# Reading a minibinder interface on a DUF866 protein

A tyrosine on a β-strand, with aspartates and glutamates for neighbours, is the most distinctive residue of this binding site. It belongs to our target, a DUF866 domain-containing protein from Oomycota. Facing it is a helical minibinder of 89 residues. Every structure and every effect on binding described here comes from computation, not from experiment.

Target sequence: MVLFVLYVKADLENVEKLEAPAFHQWCLDVKESNGDETRTGVFVSDEEALDVAGGRGEVHFLLKWPGANKQSQLTVVRDVKKLTRAVTESDSGEWVPFVGFECRGLEPYAWHPEGGYRVTSAGGTAVFDDVDLSDDWADYDGEAEQSVGVYQVEHKFV

Starting binder sequence: SENLERLQALMDIAFAIHREIFARAPERVKRELIDIMRRLVRRMRRVYRRGKREFRESGGDRRAIERMIEELLEVLEEAREEEERVARQ

Modelled complex:
């Protein structure tokens, strides 16, 4: 098993917290660890665990590459040595370890944010669900009478 | 940046206009007024992002900024008019 950590960087406007809720569907591009195969646009989630044939563990995604004898596997890990966390107000413009993926036989190399994120506005006065981070996102907090936004989202795997 | 400050100033104007209309509007339409503001914020950010990109790609051509400001003002006025109509229902 190899751990890949998805780091996220974003510019925040009046955002207390940006997070992926429980059971979020992660859209990833993955490649074969010891081969030339790739698959793009794979959705993985920790909502339901899958049994590994002949194994003792549960995983969140299974894929058998053409010509492979064994299934490749991925597990979503949210508490990676207590490093992974929501993006908070003080993190604006900084790299944040957002989620981990423990993999065997495959490697994530791109993340497509898509929707499904949660944003809490500064001061906690508004919560926005199903936020789409595929492009810059903005909204209005009516109670605080100010805009809220997440901009310039970047990512990398470490 | 200077362009971000311009956007924020126009946003502040939009918020001030909204507060005045919202305060006098019937309770039954206040949610709709909030929805208008949500759409306005999204539109203004999109206009800003496009204008910023055009300014950068043109090597700093101020005409890109002028077009951006004109469009921001149009969007703001459209939202103001929509809020006024809703508030008078």
């Amino acid at each position: 098993m190899v751990l890949f950590v998805l780091y996220v960087k974003a510019d925040l406007e009046n955002v207390e917290k940006l997070e992926a809720p429980a059971f979020h569907q992660w859209c990833l591009d993955v490649k074969e660890s010891n081969g030339d195969e790739t698959r793009t646009g794979v959705f993985v989630s920790d909502e339901e665990a899958l049994d590994v044939a002949g194994g003792r563990g549960e995983v969140h995604f299974l894929l058998k590459w053409p010509g492979a004898n064994k299934q490749s596997q991925l597990t979503v890990v949210r508490d990676v040595k207590k490093l992974t966390r929501a993006v908070t107000e003080s993190d604006s413009g900084e790299w944040v370890p957002f989620v981990g993926f423990e993999c065997r036989g495959l490697e994530p190399y791109a993340w497509h944010p898509e929707g499904g994120y949660r944003v809490t506005s500064a001061g906690g006065t508004a919560v926005f669900d199903d936020v789409d981070l595929s492009d810059d996102w903005a909204d209005y907090d009516g109670e605080a009478e100010q805009s809220v936004g997440v901009y310039q989202v970047e990512h990398k795997f470490v | 940046s200077e362009n971000l400050e311009r956007l924020q100033a126009l946003m502040d104007i939009a918020f001030a206009i909204h507060r005045e209309i919202f305060a006098r509007a019937p309770e039954r339409v206040k949610r709709e007024l909030i929805d208008i503001m949500r759409r306005l914020v999204r539109r203004m950010r999109r206009v800003y992002r496009r204008g910023k990109r055009e300014f950068r790609e043109s090597g700093g051509d101020r005409r890109a900024i002028e077009r951006m400001i004109e469009e921001l003002l149009e969007v703001l006025e459209e939202a103001r008019e929509e809020e006024e109509r809703v508030a008078r229902q």

That tyrosine is the target's Tyr140. In the starting model, binder helix 1 meets it along with target residues Glu145 to Ser147, while helix 2 runs along the target from Gly142 to Asp135. All mutations are in the binder. Each variant is made from, and compared with, the best design so far, which we call the reference.

## Helix 1 and the target's Glu145 to Ser147

Does the variant with Arg19→Lys and Lys52→His outperform the reference at binding?

Result: No, they are predicted to perform about alike. On helix 1, Arg19 rests against the target's Glu145 and forms a salt bridge with it. Lysine, also long and positive, does both as well. On helix 2, Lys52 only grazes the target's Gln152, and histidine finds no lasting partner, so there seems little to lose. We keep the starting design.

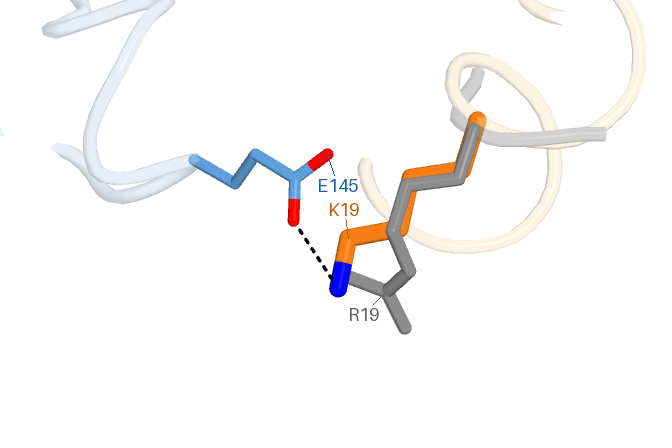
Arg19→Lys beside the target's Glu145, with the old side chain in gray, the new one in orange and the target in blue. Each close-up shows one of several predicted models, with close polar atoms joined by dashes; the discussion ignores those that don't recur across predictions.

Relative to the reference, is the Arg19→Glu variant a tighter or a looser binder?

Result: Far looser, by prediction. The variant has no reliable modelled placement on the target, so we must reason from the old contacts. A negative side chain replaces the positive partner of the target's Glu145, probably turning attraction into repulsion.

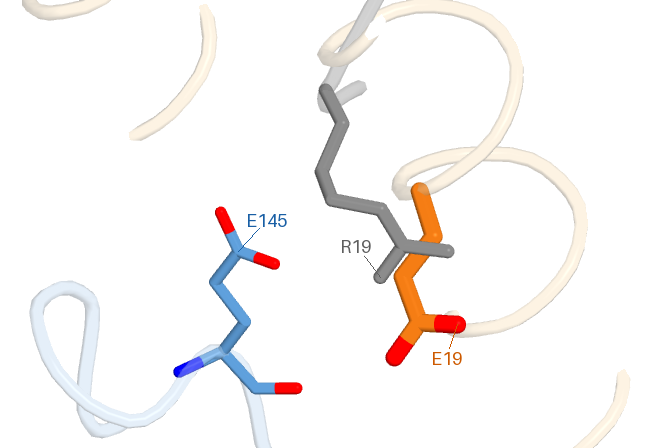
Arg19→Glu, shown with the target's Glu145.

How does the Phe15→Gln variant bind compared with the reference?

Result: It is predicted to bind much more weakly. Phe15, on helix 1, lies against the target's Tyr140, Gln146 and Ser147. With glutamine, no trustworthy complex emerges. A polar amide is costly to remove from water, and is likely a poor substitute for a nonpolar surface beside the tyrosine ring.

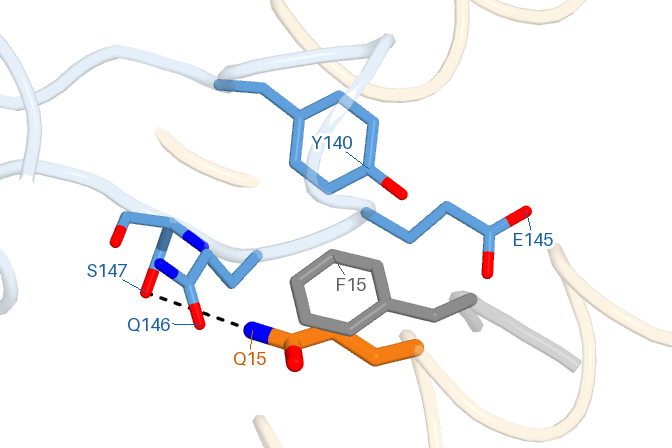
Phe15→Gln among target residues Tyr140, Glu145, Gln146 and Ser147.

Does pairing Phe15→Tyr with Arg45→Glu outperform the reference?

Result: No, it is predicted to underperform badly, and its position on the target is uncertain. Tyrosine adds a hydroxyl to the ring that meets the target's Tyr140. On helix 2, glutamate replaces an arginine that touches the target's Ala138 and hydrogen-bonds to its Tyr151. A crowded hydroxyl or a new negative charge near an acidic surface could each hurt, and this variant cannot separate them.

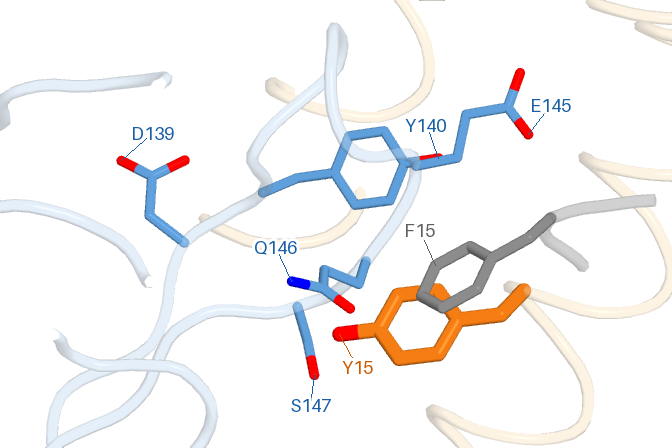
Phe15→Tyr with target residues Asp139, Tyr140, Glu145, Gln146 and Ser147.

Is the Arg19→Tyr variant a tighter or a looser binder than the reference?

Result: Much looser in the prediction, with no dependable bound structure. Tyrosine is large but neutral, and cannot replace the salt bridge to the target's Glu145. Together with lysine and glutamate, it suggests that the starting design relies on a positive charge here.

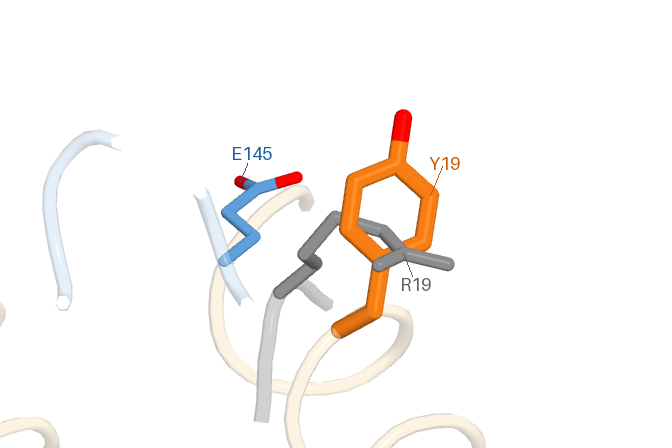
Arg19→Tyr next to the target's Glu145.

## Around the target's Tyr140 strand

How does the His18→Phe variant compare with the reference in binding?

Result: Its computed binding is far weaker. His18, on helix 1, only brushes the target's Tyr140, and the phenylalanine variant settles into no convincing complex. So light a contact does not explain so large a loss, though the bigger ring may fit poorly.

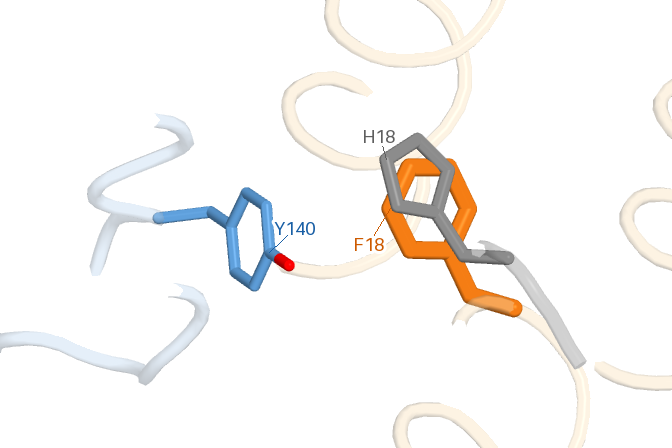
His18→Phe near the target's Tyr140.

Does the Leu40→Tyr variant outperform the reference?

Result: No, it is expected to underperform by a wide margin. Leu40, on helix 2, has no consistent contact with the target, and the variant cannot be placed with confidence. The contacts offer no explanation; perhaps the bulky ring disturbs how the binder's own helices fit together.

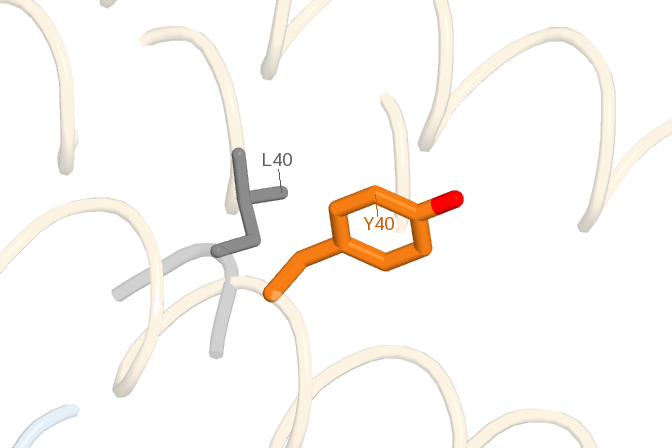
Leu40→Tyr, with no target residue close enough to be drawn.

With Val41→Ala and Lys52→Arg, is binding tighter or looser than in the reference?

Result: Predicted binding is far looser, and the bound arrangement is unresolved. Val41, on helix 2, nestles against the target's Ala138, Asp139, Tyr140 and Ser147, whereas Lys52 hardly reaches the target. Alanine could leave a gap where valine fits, although neither mutation is tested alone.

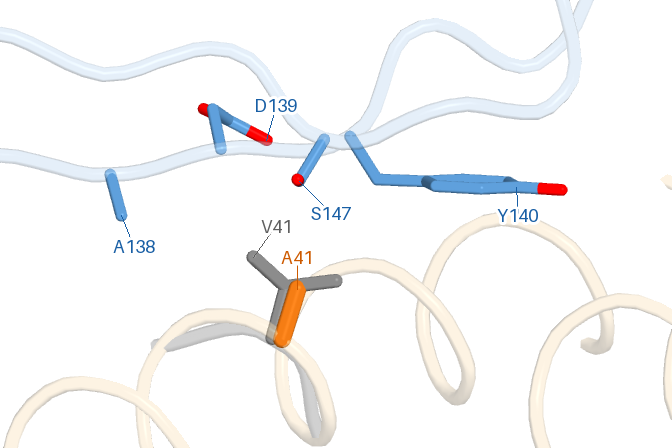
Val41→Ala laid onto the reference's pose, with target residues Ala138, Asp139, Tyr140 and Ser147.

How does the variant with Phe15→His and Arg19→Lys bind compared with the reference?

Result: It is modelled as binding far more weakly, with no clear placement. Lysine at position 19 keeps the bridge to the target's Glu145 in our first variant, so suspicion falls on histidine. Its ring is aromatic, but may be too polar to replace phenylalanine against the target's Tyr140.

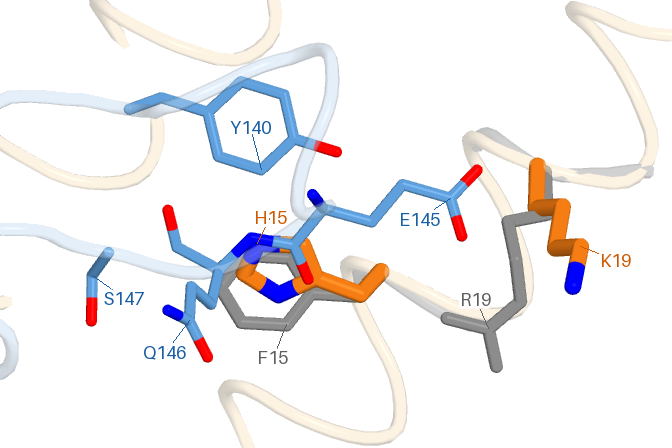
Phe15→His and Arg19→Lys laid onto the reference's pose, with target residues Tyr140, Glu145, Gln146 and Ser147.

Does the variant with Phe15→Lys and Arg42→Asp outperform the reference?

Result: No, it is predicted to fall far short, and gives no credible complex. Lysine puts a charge where phenylalanine covers the target's Tyr140. On helix 2, aspartate reverses the charge that pairs Arg42 with the target's Asp139. Either could account for the loss.

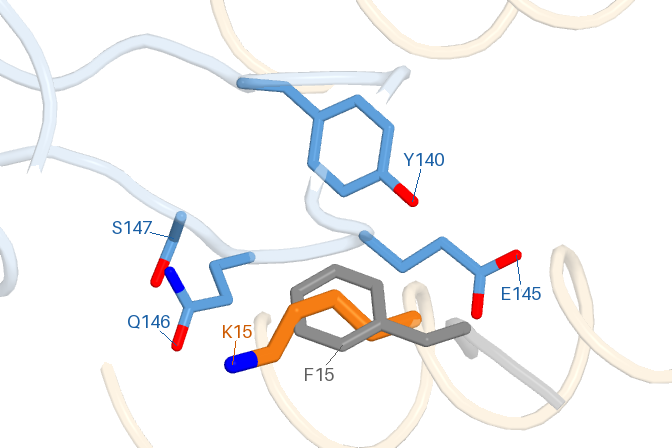
Phe15→Lys among target residues Tyr140, Glu145, Gln146 and Ser147.

Relative to the reference, is the Val41→Lys variant tighter or looser?

Result: Far looser, as computed, with no well-defined way of binding. An acidic target might seem to welcome lysine, but valine sits close against target residues Ala138 to Tyr140. A long, charged side chain probably lacks both room and water there.

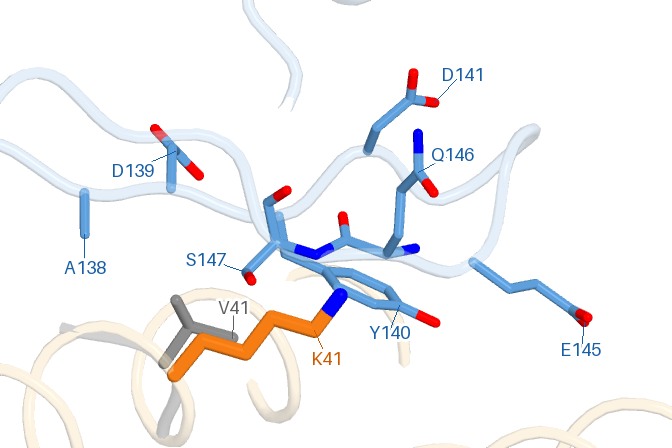
Val41→Lys laid onto the reference's pose, with target residues including Ala138, Asp139, Tyr140 and Ser147.

How does the variant with Phe15→Leu and Arg42→Lys bind compared with the reference?

Result: It is predicted to bind much more tightly, and becomes the reference with both mutations carried forward. Leu15 stays against the target's Tyr140, without phenylalanine's contacts to Gln146 and Ser147. Lys42 preserves the salt bridge to the target's Asp139 and adds a hydrogen bond to its Ala138 backbone. Elsewhere, the binder's Arg19 gains a hydrogen bond to the backbone of the target's Glu145.

Position 15 evidently need not be aromatic. A smaller nonpolar side chain may let the helices settle more comfortably, but this comparison cannot divide the credit between the mutations.

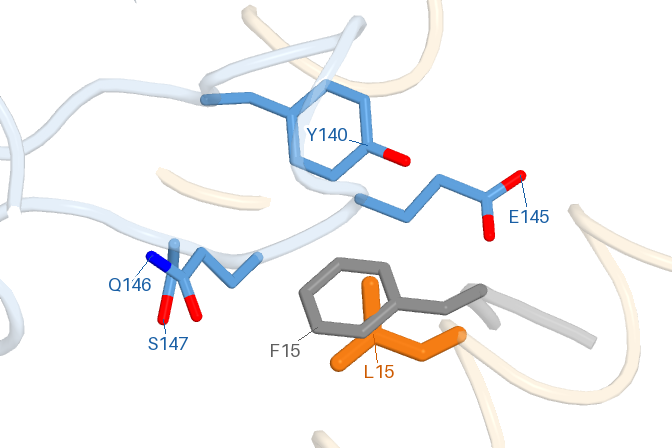
Phe15→Leu with target residues Tyr140, Glu145, Gln146 and Ser147.

## Along helix 2

Does the Arg45→Val variant outperform this reference?

Result: Yes, it is predicted to outperform, and Val45 joins the reference. Before the mutation, Arg45 forms a salt bridge with the target's Glu13, leans on its Ala138 and Tyr151, and hydrogen-bonds to that tyrosine. Valine instead sits against the target's Asp136, Trp137 and Ala138.

The effects spread. The binder's Leu4 and Leu7 now reach the target's Tyr151, and Met11 meets the target's Ser147. Meanwhile, binder Arg19 loses its packing and salt bridge with target Glu145, and binder Val41 loses touch with target Tyr140. Removing the long arginine plausibly lets helix 1 approach, gaining nonpolar contact that outweighs the lost salt bridges.

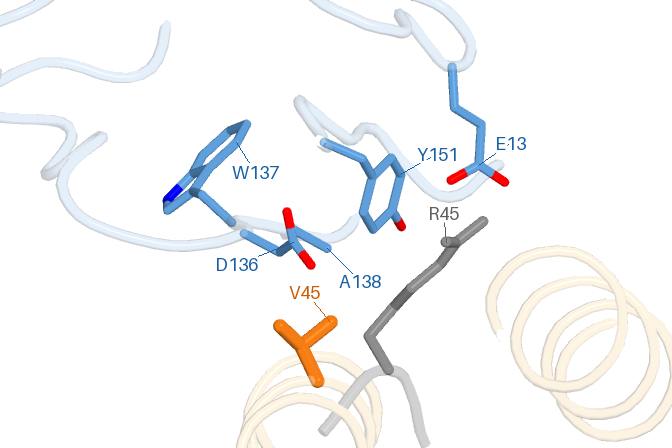
Arg45→Val with target residues Glu13, Asp136, Trp137, Ala138 and Tyr151.

Is the Tyr48→Lys variant a tighter or a looser binder than the reference?

Result: Looser, by prediction, so Tyr48 stays. Tyrosine lies against the target's Asp136, and lysine trades that packing for a salt bridge. The binder's His18 gains contact with target Tyr140, but binder Leu4 and Leu7 leave target Tyr151, and binder Val45 leaves target Trp137. The new charge pair apparently does not repay the lost packing.

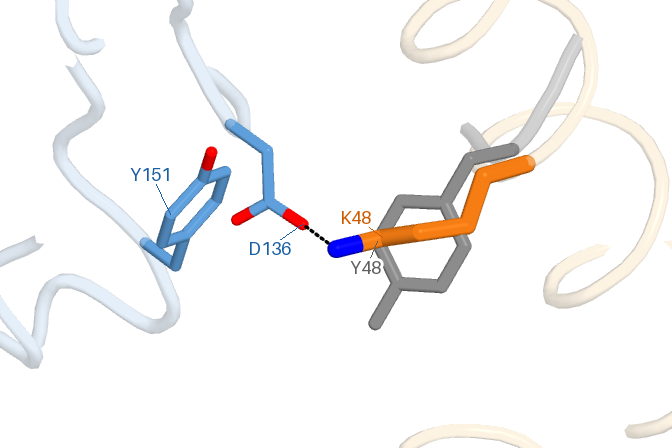
Tyr48→Lys beside the target's Asp136 and Tyr151.

How does the variant with Met37→Ile and Val45→Leu bind compared with the reference?

Result: It is expected to bind far more weakly, and has no reliable bound model. In the reference, Met37 touches the target's Tyr140, and Val45 fits against target residues Asp136 to Ala138. Both replacements are nonpolar, so shape is the likely issue: isoleucine branches near the backbone, and leucine reaches farther than valine. We cannot tell which matters more.

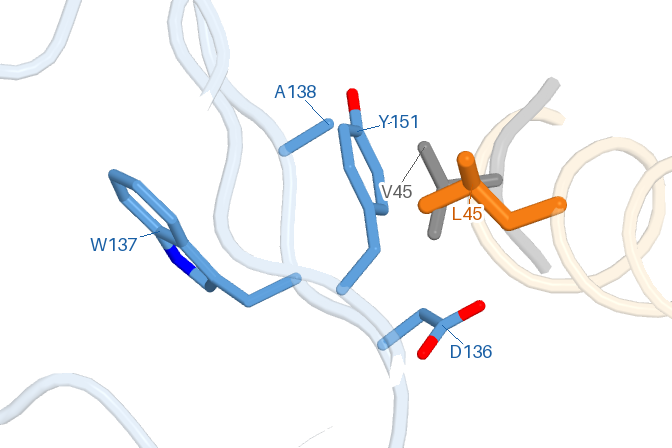
Val45→Leu with target residues Asp136, Trp137, Ala138 and Tyr151.

Does the variant with Lys42→Arg and Leu76→Ile outperform the reference?

Result: No, their predicted binding is about the same, and the reference stands. Lysine and arginine each form the salt bridge to the target's Asp139, while position 76, on helix 3, makes no sustained target contact in either form. This hints that Leu15 drives the gain it shared with Lys42, although the surrounding sequence now differs.

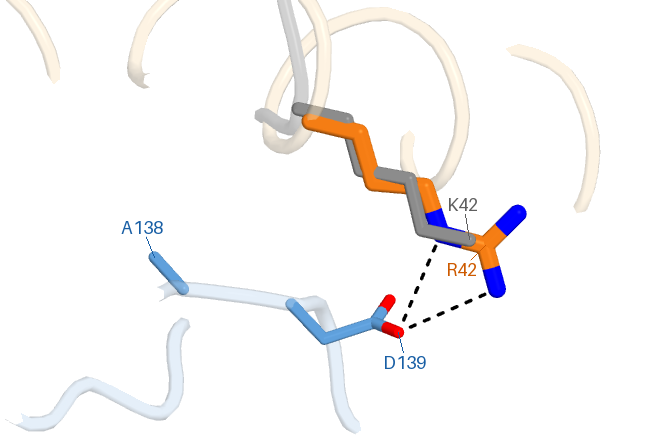
Lys42→Arg beside the target's Ala138 and Asp139.

Relative to the reference, is the Glu27→Pro variant tighter or looser?

Result: Far looser in the computation, so Glu27 is kept. This helix 2 residue has no stable contact with the target, and the variant yields no convincing complex, so the contacts leave the loss unexplained. Proline restricts the backbone and may change how the helices are held together.

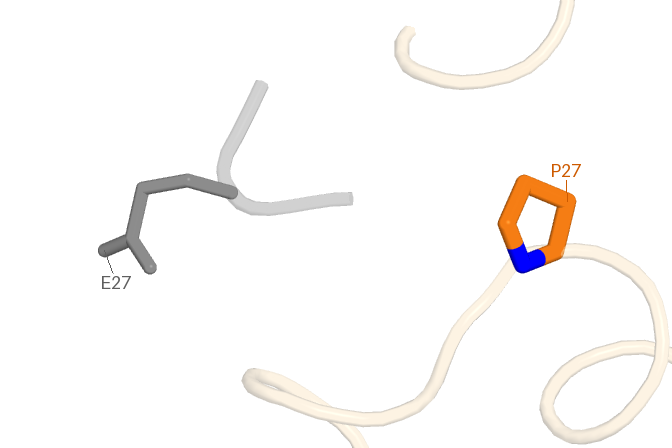
Glu27→Pro laid onto the reference's pose, with no target residue close enough to be drawn.

## The whole interface

The best design of the series carries Phe15→Leu, Arg42→Lys and Arg45→Val. It is predicted to bind far better than the start, and its interface is modelled with confidence.

Final binder sequence: SENLERLQALMDIALAIHREIFARAPERVKRELIDIMRRLVKRMVRVYRRGKREFRESGGDRRAIERMIEELLEVLEEAREEEERVARQ

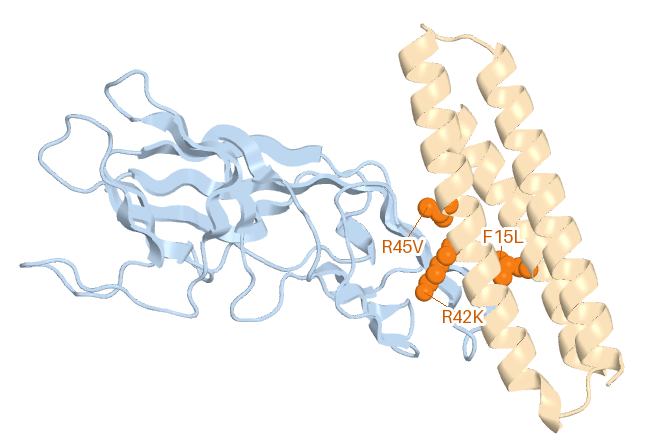
The final complex, with the target in pale blue, the binder in pale orange and the side chains that differ from the start as orange spheres.

What, then, does this target want from a binder? The predictions favor well-fitted nonpolar packing around the target's Tyr140. The binder supplies it through Leu15, Ile34, Met37 and the long side chain of Arg38, while His18 adds a hydrogen bond. Compact valines suit binder positions 41 and 45, against the target's strand. With Val45 and Tyr48 in place, the binder's Leu4 and Leu7 extend the interface to the target's Tyr151, and its Met11 rests on the target's Ser147.

Around that packing, the predictions favor positive side chains facing the target's acids. Binder Arg38 and either lysine or arginine at 42 pair with target Asp139, while binder Arg49 and Lys52 meet target Asp135 and Asp136. Arginine or lysine suits binder position 19, although in the best design Arg19 holds only the backbone of target Glu145.

The predictions disfavor polar side chains at binder position 15, glutamate or tyrosine at 19, and lysine in place of the packing residues at 41 or 48. They also disfavor phenylalanine at 18, tyrosine at 40 and proline at 27. Alanine at 41, aspartate at 42, isoleucine at 37 and glutamate or leucine at 45 deserve caution, though each appears only alongside another mutation. Even on this acidic surface, the predictions favor a close fit over an extra salt bridge that comes at its expense.